# Shaping a nanobody against a putative low-complexity protein from Allocoleopsis

The target is a putative low-complexity protein from Allocoleopsis: MKTKKAMKTSELLSRYAVGQRDFRGANLMGAQLKKVNLSYADFSGADLRGANLTSANLSYANLQEATLTGANLTEANLTKVNLTQTHIHEANFSRANLRGAIMPDGVIQT

The starting nanobody, numbered sequentially along its chain, is: QVQLVESGGGLVQAGGSLRLSCAVSGRIDDRYAMGWFRQAPGKEREFVAGIAWIGDYSYVADSAKGRFTISRDNAKNSVYLQMDSLKPEDTALYYCAALRLSPGGSLPRPDSYDYWGQGTQVTVSS

The two are predicted to dock like this:
């Protein structure tokens, strides 16, 4: 079994800025990501428990099987995001834009 | 169209330093990332370092972290790779590359940048 080292927010943003989009399985627990642009990123299987994603842009991102338990997604742009099998218990989606998102049960949000 | 010309390669003893330069011509805007890649004989090309054309973001691969520094000078349309504490394993052909970031395009892979220079050879002797 493998324990993932936490990825620092600065590393995530620097890799994103130079064109990397593959963050599958990343440990981002408690990460402070308010207002950041992470559109189109692949976070499938990532640990985002308790992350602050307030007003972040995650449009078109892949969060399949990610853990968002307790994450703050208030006002996030989640258009067309893939949330299939995502764990969202206690996550806050207030005023998030979920148009076109694939919800955890596989249903597309209108 | 973007054109890239590398310079600054050469032969250096282990522990030495080199500074690579990449002169960029053509249209470059805030949607570009610049990178350095290298390819040793018989190996696949690998990412070394990248820098956004605008903003304060850069990233250096783990194999070079702490030894290599990427920088840019937008006034001179140039990108640099400062290589310190060189090892024989750093011997490779070094390429400058440019990627136009696209919100809906293919996700970048380590070797998927759009524009490439012809490369500059770095040889580190023991």
């Amino acid at each position: 079994m493998k324990t993932k080292k936490a990825m620092k927010t600065s590393e995530l943003l620097s890799r994103y800025a130079v064109g990397q989009r593959d963050f599958r399985g990343a440990n981002l627990m408690g990460a402070q990501l308010k207002k950041v642009n992470l559109s189109y990123a692949d976070f499938s299987g990532a640990d985002l428990r308790g992350a602050n994603l307030t007003s972040a842009n995650l449009s078109y991102a892949n969060l399949q099987e990610a853990t968002l338990t307790g994450a703050n997604l208030t006002e996030a742009n989640l258009t067309k995001v893939n949330l299939t099998q995502t764990h969202i218990h206690e996550a806050n989606f207030s005023r998030a834009n979920l148009r076109g998102a694939i919800m955890p049960d596989g249903v597309i949000q209108t | 169209q973007v054109q890239l010309v590398e310079s600054g390669g050469g032969l250096v003893q282990a522990g030495g330093s080199l500074r690579l330069s990449c002169a960029v011509s053509g249209r470059i805007d805030d949607r570009y990332a610049m990178g350095w890649f290298r390819q040793a004989p018989g190996k696949e090309r690998e990412f070394v370092a990248g820098i956004a054309w605008i903003g304060d973001y850069s990233y250096v691969a783990d194999s070079a972290k702490g030894r290599f520094t990427i920088s840019r000078d937008n006034a001179k349309n140039s990108v640099y790779l400062q290589m310190d504490s060189l090892k024989p394993e750093d011997t490779a052909l070094y390429y400058c590359a440019a990627l136009r970031l696209s919100p809906g395009g293919s996700l970048p892979r380590p070797d998927s940048y759009d524009y490439w220079g012809q490369g500059t050879q770095v040889t580190v002797s023991s």

Every structure and binding effect here is computed rather than measured, so any of them could be mistaken.

## Along the target helix and the loop at its end

The first step is I51R+Y59F, and the thing to know about it is that it greatly weakens the predicted interaction. Both positions lie in the binder's CDR2 loop. Tyr59 rests against Glu11, Ser14 and Arg15 on a target helix, while Ile51 only grazes the target's Val18. The variant has no reliable bound position. Either the lost hydroxyl or a charge at a normally buried site could be responsible. The starting design remains the baseline, the design to beat.

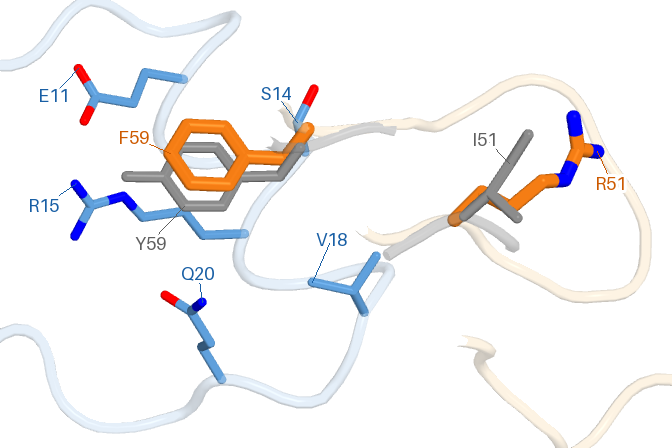
I51R+Y59F near the target's Glu11, Ser14, Arg15 and Val18, with old side chains in gray, new ones in orange and target residues in blue. Here and below, any dashes link polar atoms that lie close in one sampled model; some don't hold up in repeat predictions, and the text doesn't count them.

The next change is L101Y, and its predicted effect is a looser hold on the target. Leu101, in the binder's CDR3, brushes the target's Ala17, Gly19 and Arg21, where the helix gives way to a loop. A larger, stiffer tyrosine may not fit there, although the variant's placement is too uncertain to show it. The baseline keeps leucine.

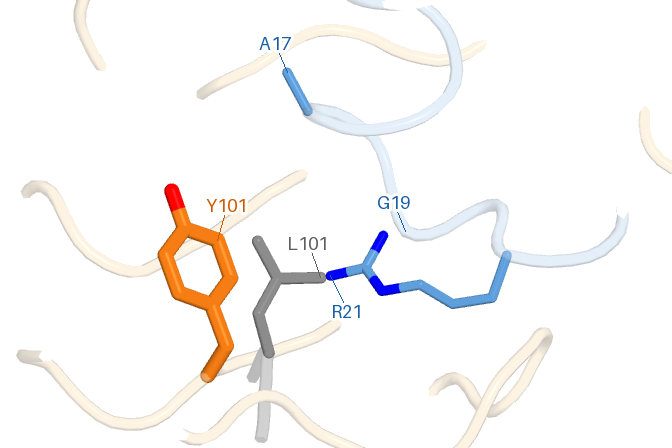
L101Y beside the target's Ala17, Gly19 and Arg21.

The L99P+Y113F variant is predicted to bind far less tightly than the baseline and is dropped. In CDR3, Leu99 lightly touches the target's Val18 and Gly19, and Tyr113 hydrogen bonds to the backbone of Val18. Phenylalanine has no hydroxyl to offer that backbone, and proline may distort the base of the loop. No dependable complex emerges, and the two effects cannot be separated.

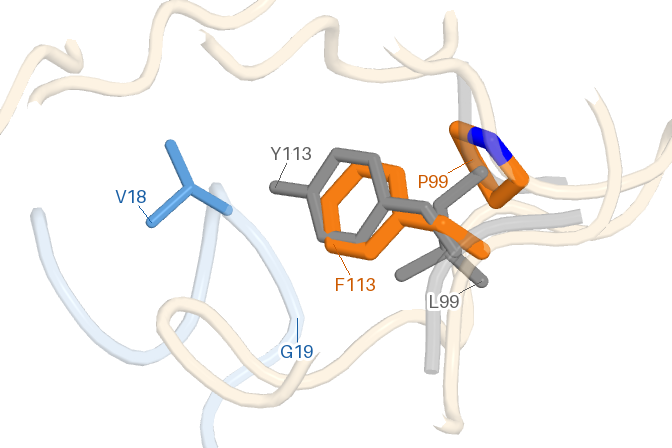
L99P+Y113F laid onto the baseline's pose, near the target's Val18 and Gly19.

Variant I51P behaves as a severely compromised binder in the prediction, with no clear docking position. The faint contact between the binder's Ile51 and the target's Val18 hardly explains so large a loss. More likely, isoleucine supports CDR2 from within, and proline disrupts the strand leading into it. Ile51 stays.

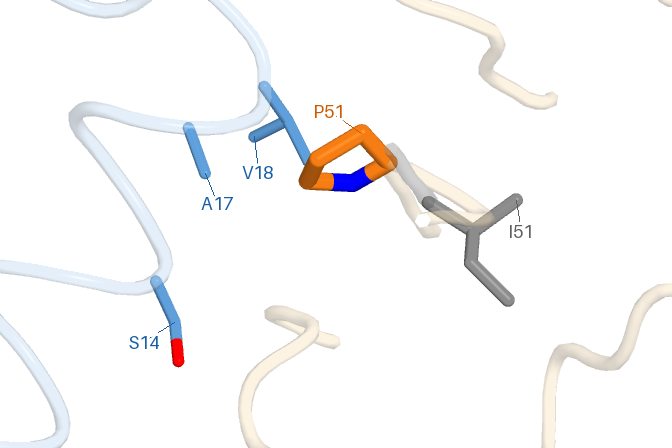
I51P overlaid on the baseline's pose, with the target's Ser14, Ala17 and Val18.

What matters about S58L is that it leaves the predicted interaction essentially alone. Ser58 in CDR2 uses its backbone to hydrogen bond to the target's Ser14, and Leu58 does the same. A main-chain contact can survive a change of side chain, which probably explains the tolerance. With nothing gained, the baseline keeps serine.

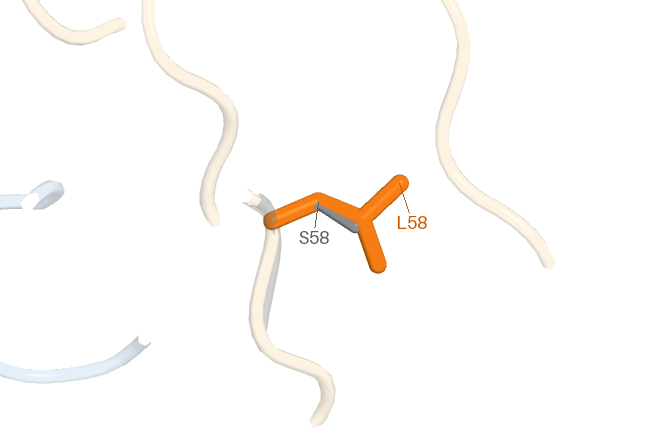
S58L, with no target residue close enough to be drawn.

With Y57I+Y113T, the predicted hold on the target becomes much looser. The binder's Tyr57 lies across Leu13, Ser14 and Ala17 of the target helix, a patch that suits a broad ring. Isoleucine offers less surface, and threonine at 113 is probably too short to reach the target's Val18 backbone. Either could explain why this variant cannot be placed reliably, and neither is kept.

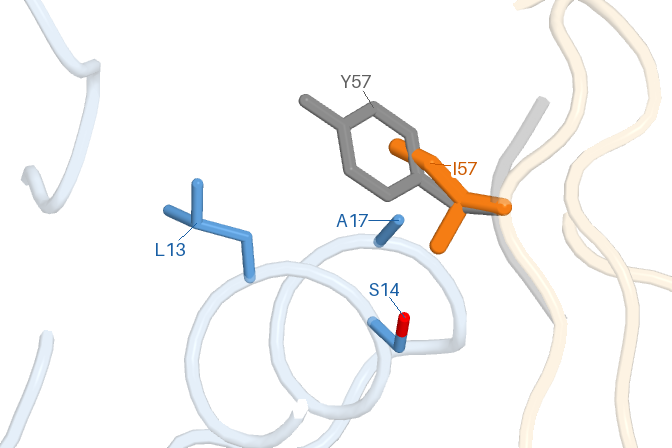
Y57I laid onto the baseline's pose, against the target's Leu13, Ser14 and Ala17.

The modelled complex with A33S+Y113N is far weaker than the baseline's, and its geometry is unresolved. Ala33 in CDR1 sits against the target's Val18, the same residue whose backbone bonds to the binder's Tyr113. Serine brings a polar group to a hydrophobic contact, while asparagine lacks tyrosine's reach. The pair may disturb both ways of holding Val18, and it is set aside.

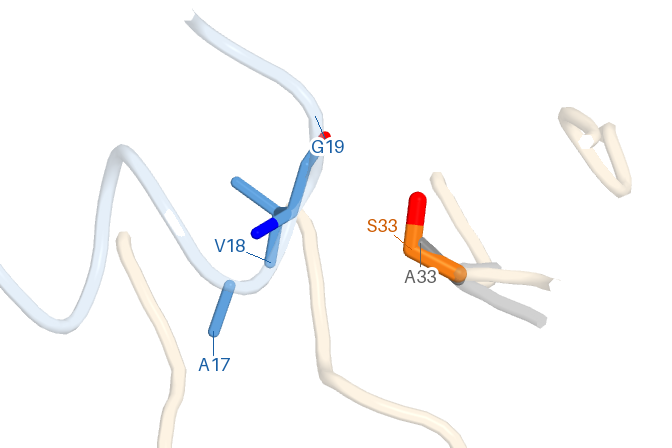
A33S overlaid on the baseline's pose, near the target's Ala17, Val18 and Gly19.

Variant Y59N+Y113F comes out as a much poorer predicted binder, again without a trustworthy bound structure. The binder gives up the ring that covers the target's Glu11, Ser14 and Arg15, along with the hydroxyl suited to the Val18 backbone. Both losses are plausible causes, so the result cannot be pinned on either. The starting design is still the baseline.

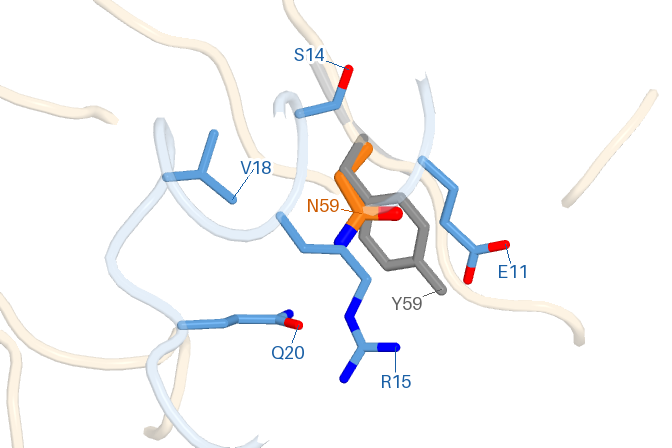
Y59N laid onto the baseline's pose, with the target's Glu11, Ser14, Arg15, Val18 and Gln20.

## The middle of CDR3

The thing to know about P103N is that it strengthens the predicted interaction. The binder's Pro103 only skims Tyr40 on a target loop, and Asn103 makes no lasting contact with the target, so contacts do not explain the gain. Removing proline's backbone restraint may let CDR3 settle into a more suitable shape. P103N is carried forward as the new baseline.

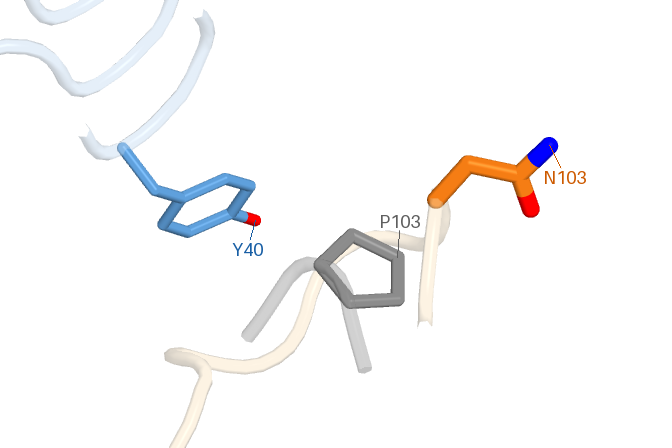
P103N near the target's Tyr40.

The change to P110H has the opposite predicted effect, a far looser hold. Pro110 in CDR3 has no consistent contact with the target, yet the histidine variant finds no convincing way to dock. This proline may brace the loop, and it stays. Two prolines in one loop need not be doing the same job.

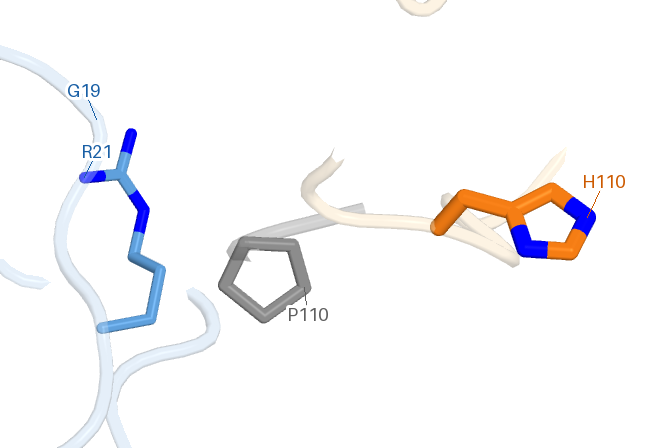
P110H overlaid on the baseline's pose, with the target's Gly19 and Arg21.

The S106Y variant is expected to bind much less tightly than the baseline and is discarded. The binder's Ser106 makes no persistent target contact, and the variant's position is uncertain, so there is no specific lost bond to blame. A bulky ring in place of a small serine could crowd the interface or reshape CDR3.

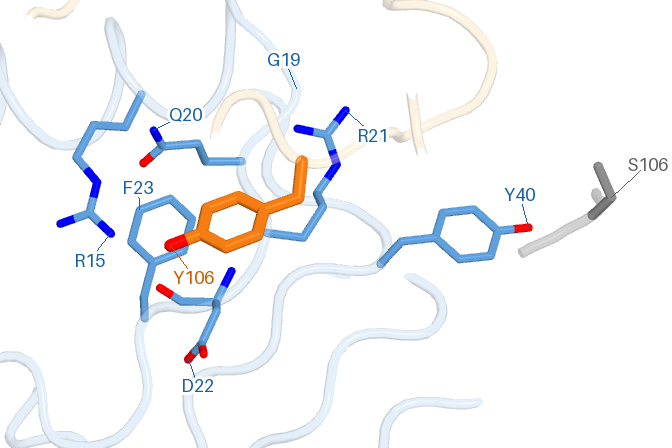
S106Y laid onto the baseline's pose, among target residues including Arg15, Gln20, Arg21 and Tyr40.

## Where CDR2 and CDR3 meet the helix and loops

Variant Y57Q+Y59L behaves as a greatly weakened binder in the prediction, with no settled bound arrangement. In the current baseline, Tyr57 covers the target's Leu13, Ser14 and Ala17, while Tyr59 meets Glu11, Ser14, Arg15 and also Gln20. Glutamine and leucine probably cannot reproduce the flat surface that these rings present to the helix, though their individual costs are unknown. Both tyrosines stay.

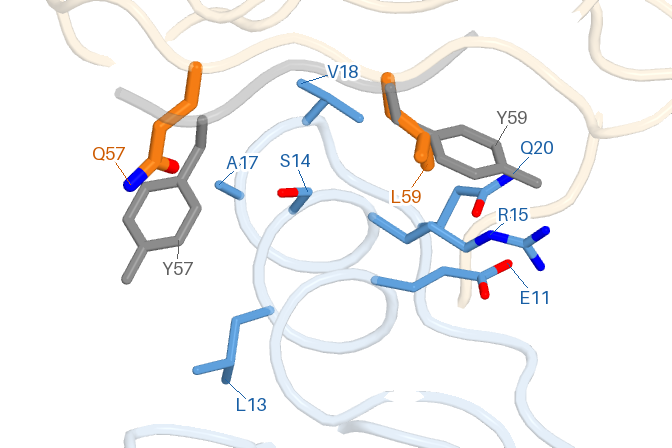
Y57Q+Y59L beside target residues including Glu11, Leu13, Ser14, Arg15 and Ala17.

The main point about G104A+G105N is that it makes the predicted interaction stronger. Beforehand, Gly104 in CDR3 just reaches the target's Tyr40, and Gly105 hydrogen bonds to that residue through its backbone. Afterward, Ala104 nestles against the target's Gly19 and Arg21, while Asn105 hydrogen bonds to Arg21 and leans on Tyr40. Elsewhere, the binder's Tyr59 loses its contact with the target's Gln20.

A methyl group adds packing surface, an amide is a natural partner for arginine, and replacing glycines may also steady the loop. The credit belongs to the pair, which joins P103N in the baseline.

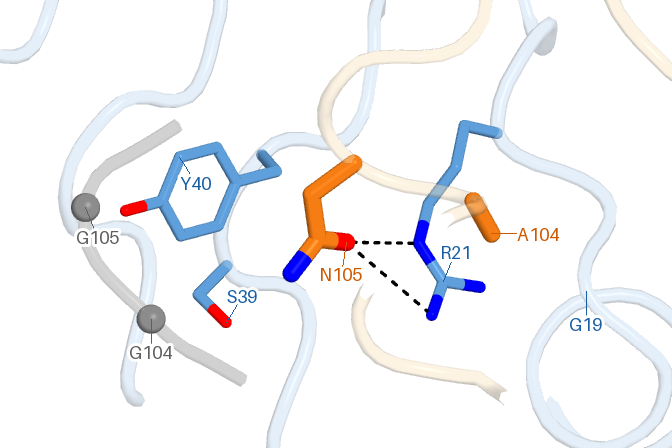
G104A+G105N with the previous binder laid onto the new pose, beside the target's Gly19, Arg21, Ser39 and Tyr40.

With A104L, the predicted hold is neither clearly tighter nor looser. The binder's Leu104 touches the target's Gly19 and Arg21 just as alanine does, but its neighbor Asn105 loses the hydrogen bond to Arg21. Any benefit from extra bulk may be cancelled by that loss. The baseline keeps alanine.

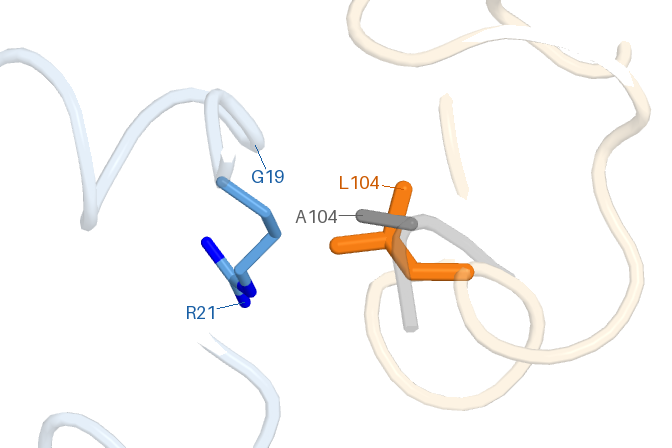
A104L next to the target's Gly19 and Arg21.

The complex with Y57I+L101M is predicted to be far less tight than the baseline's. In CDR2, Ile57 still meets the target's Ser14 and Ala17 but no longer reaches Leu13. In CDR3, Met101 settles against the target's Gly19, replacing leucine's glancing contacts with Ala17, Val18, Gly19 and Arg21. Reduced coverage of the helix is a plausible cause, but methionine may contribute too. Neither substitution is adopted.

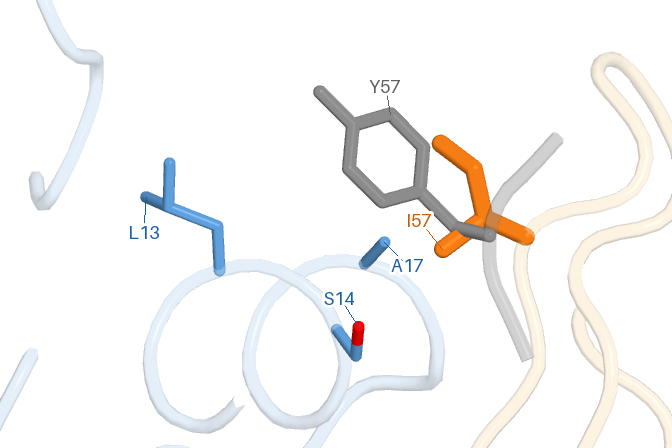
Y57I beside the target's Leu13, Ser14 and Ala17.

Variant Y59Q behaves as a heavily compromised binder in the prediction, leaving the baseline unchanged. The binder's Tyr59 lies against the target's Glu11, Ser14 and Arg15, whereas the glutamine variant cannot be positioned with confidence. Here the loss traces to position 59 alone. Glutamine can still form hydrogen bonds, which suggests that polarity is not enough and that the ring's packing matters.

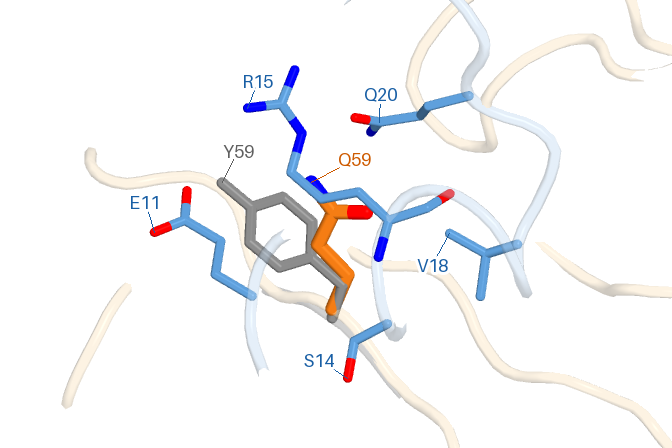
Y59Q overlaid on the baseline's pose, with the target's Glu11, Ser14, Arg15, Val18 and Gln20.

## The whole interface

The best design carries P103N+G104A+G105N and is predicted to bind far better than the starting nanobody, with moderate confidence in the modelled interface.

Its sequence is: QVQLVESGGGLVQAGGSLRLSCAVSGRIDDRYAMGWFRQAPGKEREFVAGIAWIGDYSYVADSAKGRFTISRDNAKNSVYLQMDSLKPEDTALYYCAALRLSNANSLPRPDSYDYWGQGTQVTVSS

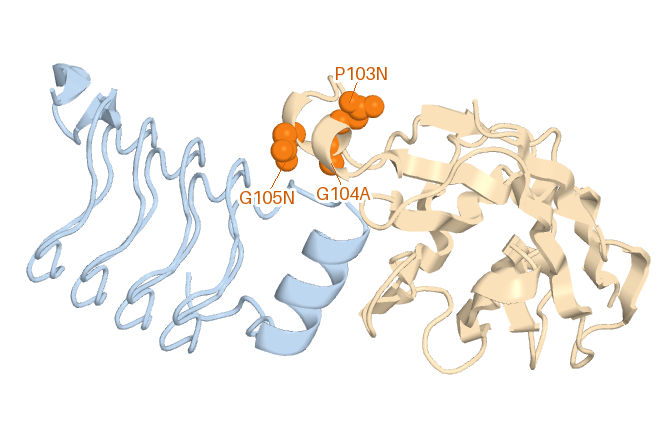
The final complex, with the target in pale blue, the binder in pale orange and the side chains that differ from the start as orange spheres.

The predictions favor a binder that covers the target helix with aromatic rings: Tyr57 over Leu13, Ser14 and Ala17, and Tyr59 over Glu11, Ser14 and Arg15. At the target's Val18, they favor a small hydrophobic Ala33 for packing and Tyr113 for a hydrogen bond to the backbone. Of these binder positions, only 59 is tested alone, so the others rest on contacts and paired substitutions.

Against the target's loop residues Gly19, Arg21 and Tyr40, the predictions favor a compact Ala104 together with a hydrogen-bonding Asn105, preceded by asparagine rather than proline at 103. Leucine at binder position 58 or 104 adds nothing evident. The changes to avoid are stripping the rings from the interface tyrosines, putting tyrosine at 101 or 106, and disturbing Ile51 or Pro110, which appear to support the binder's shape while making little or no contact with the target.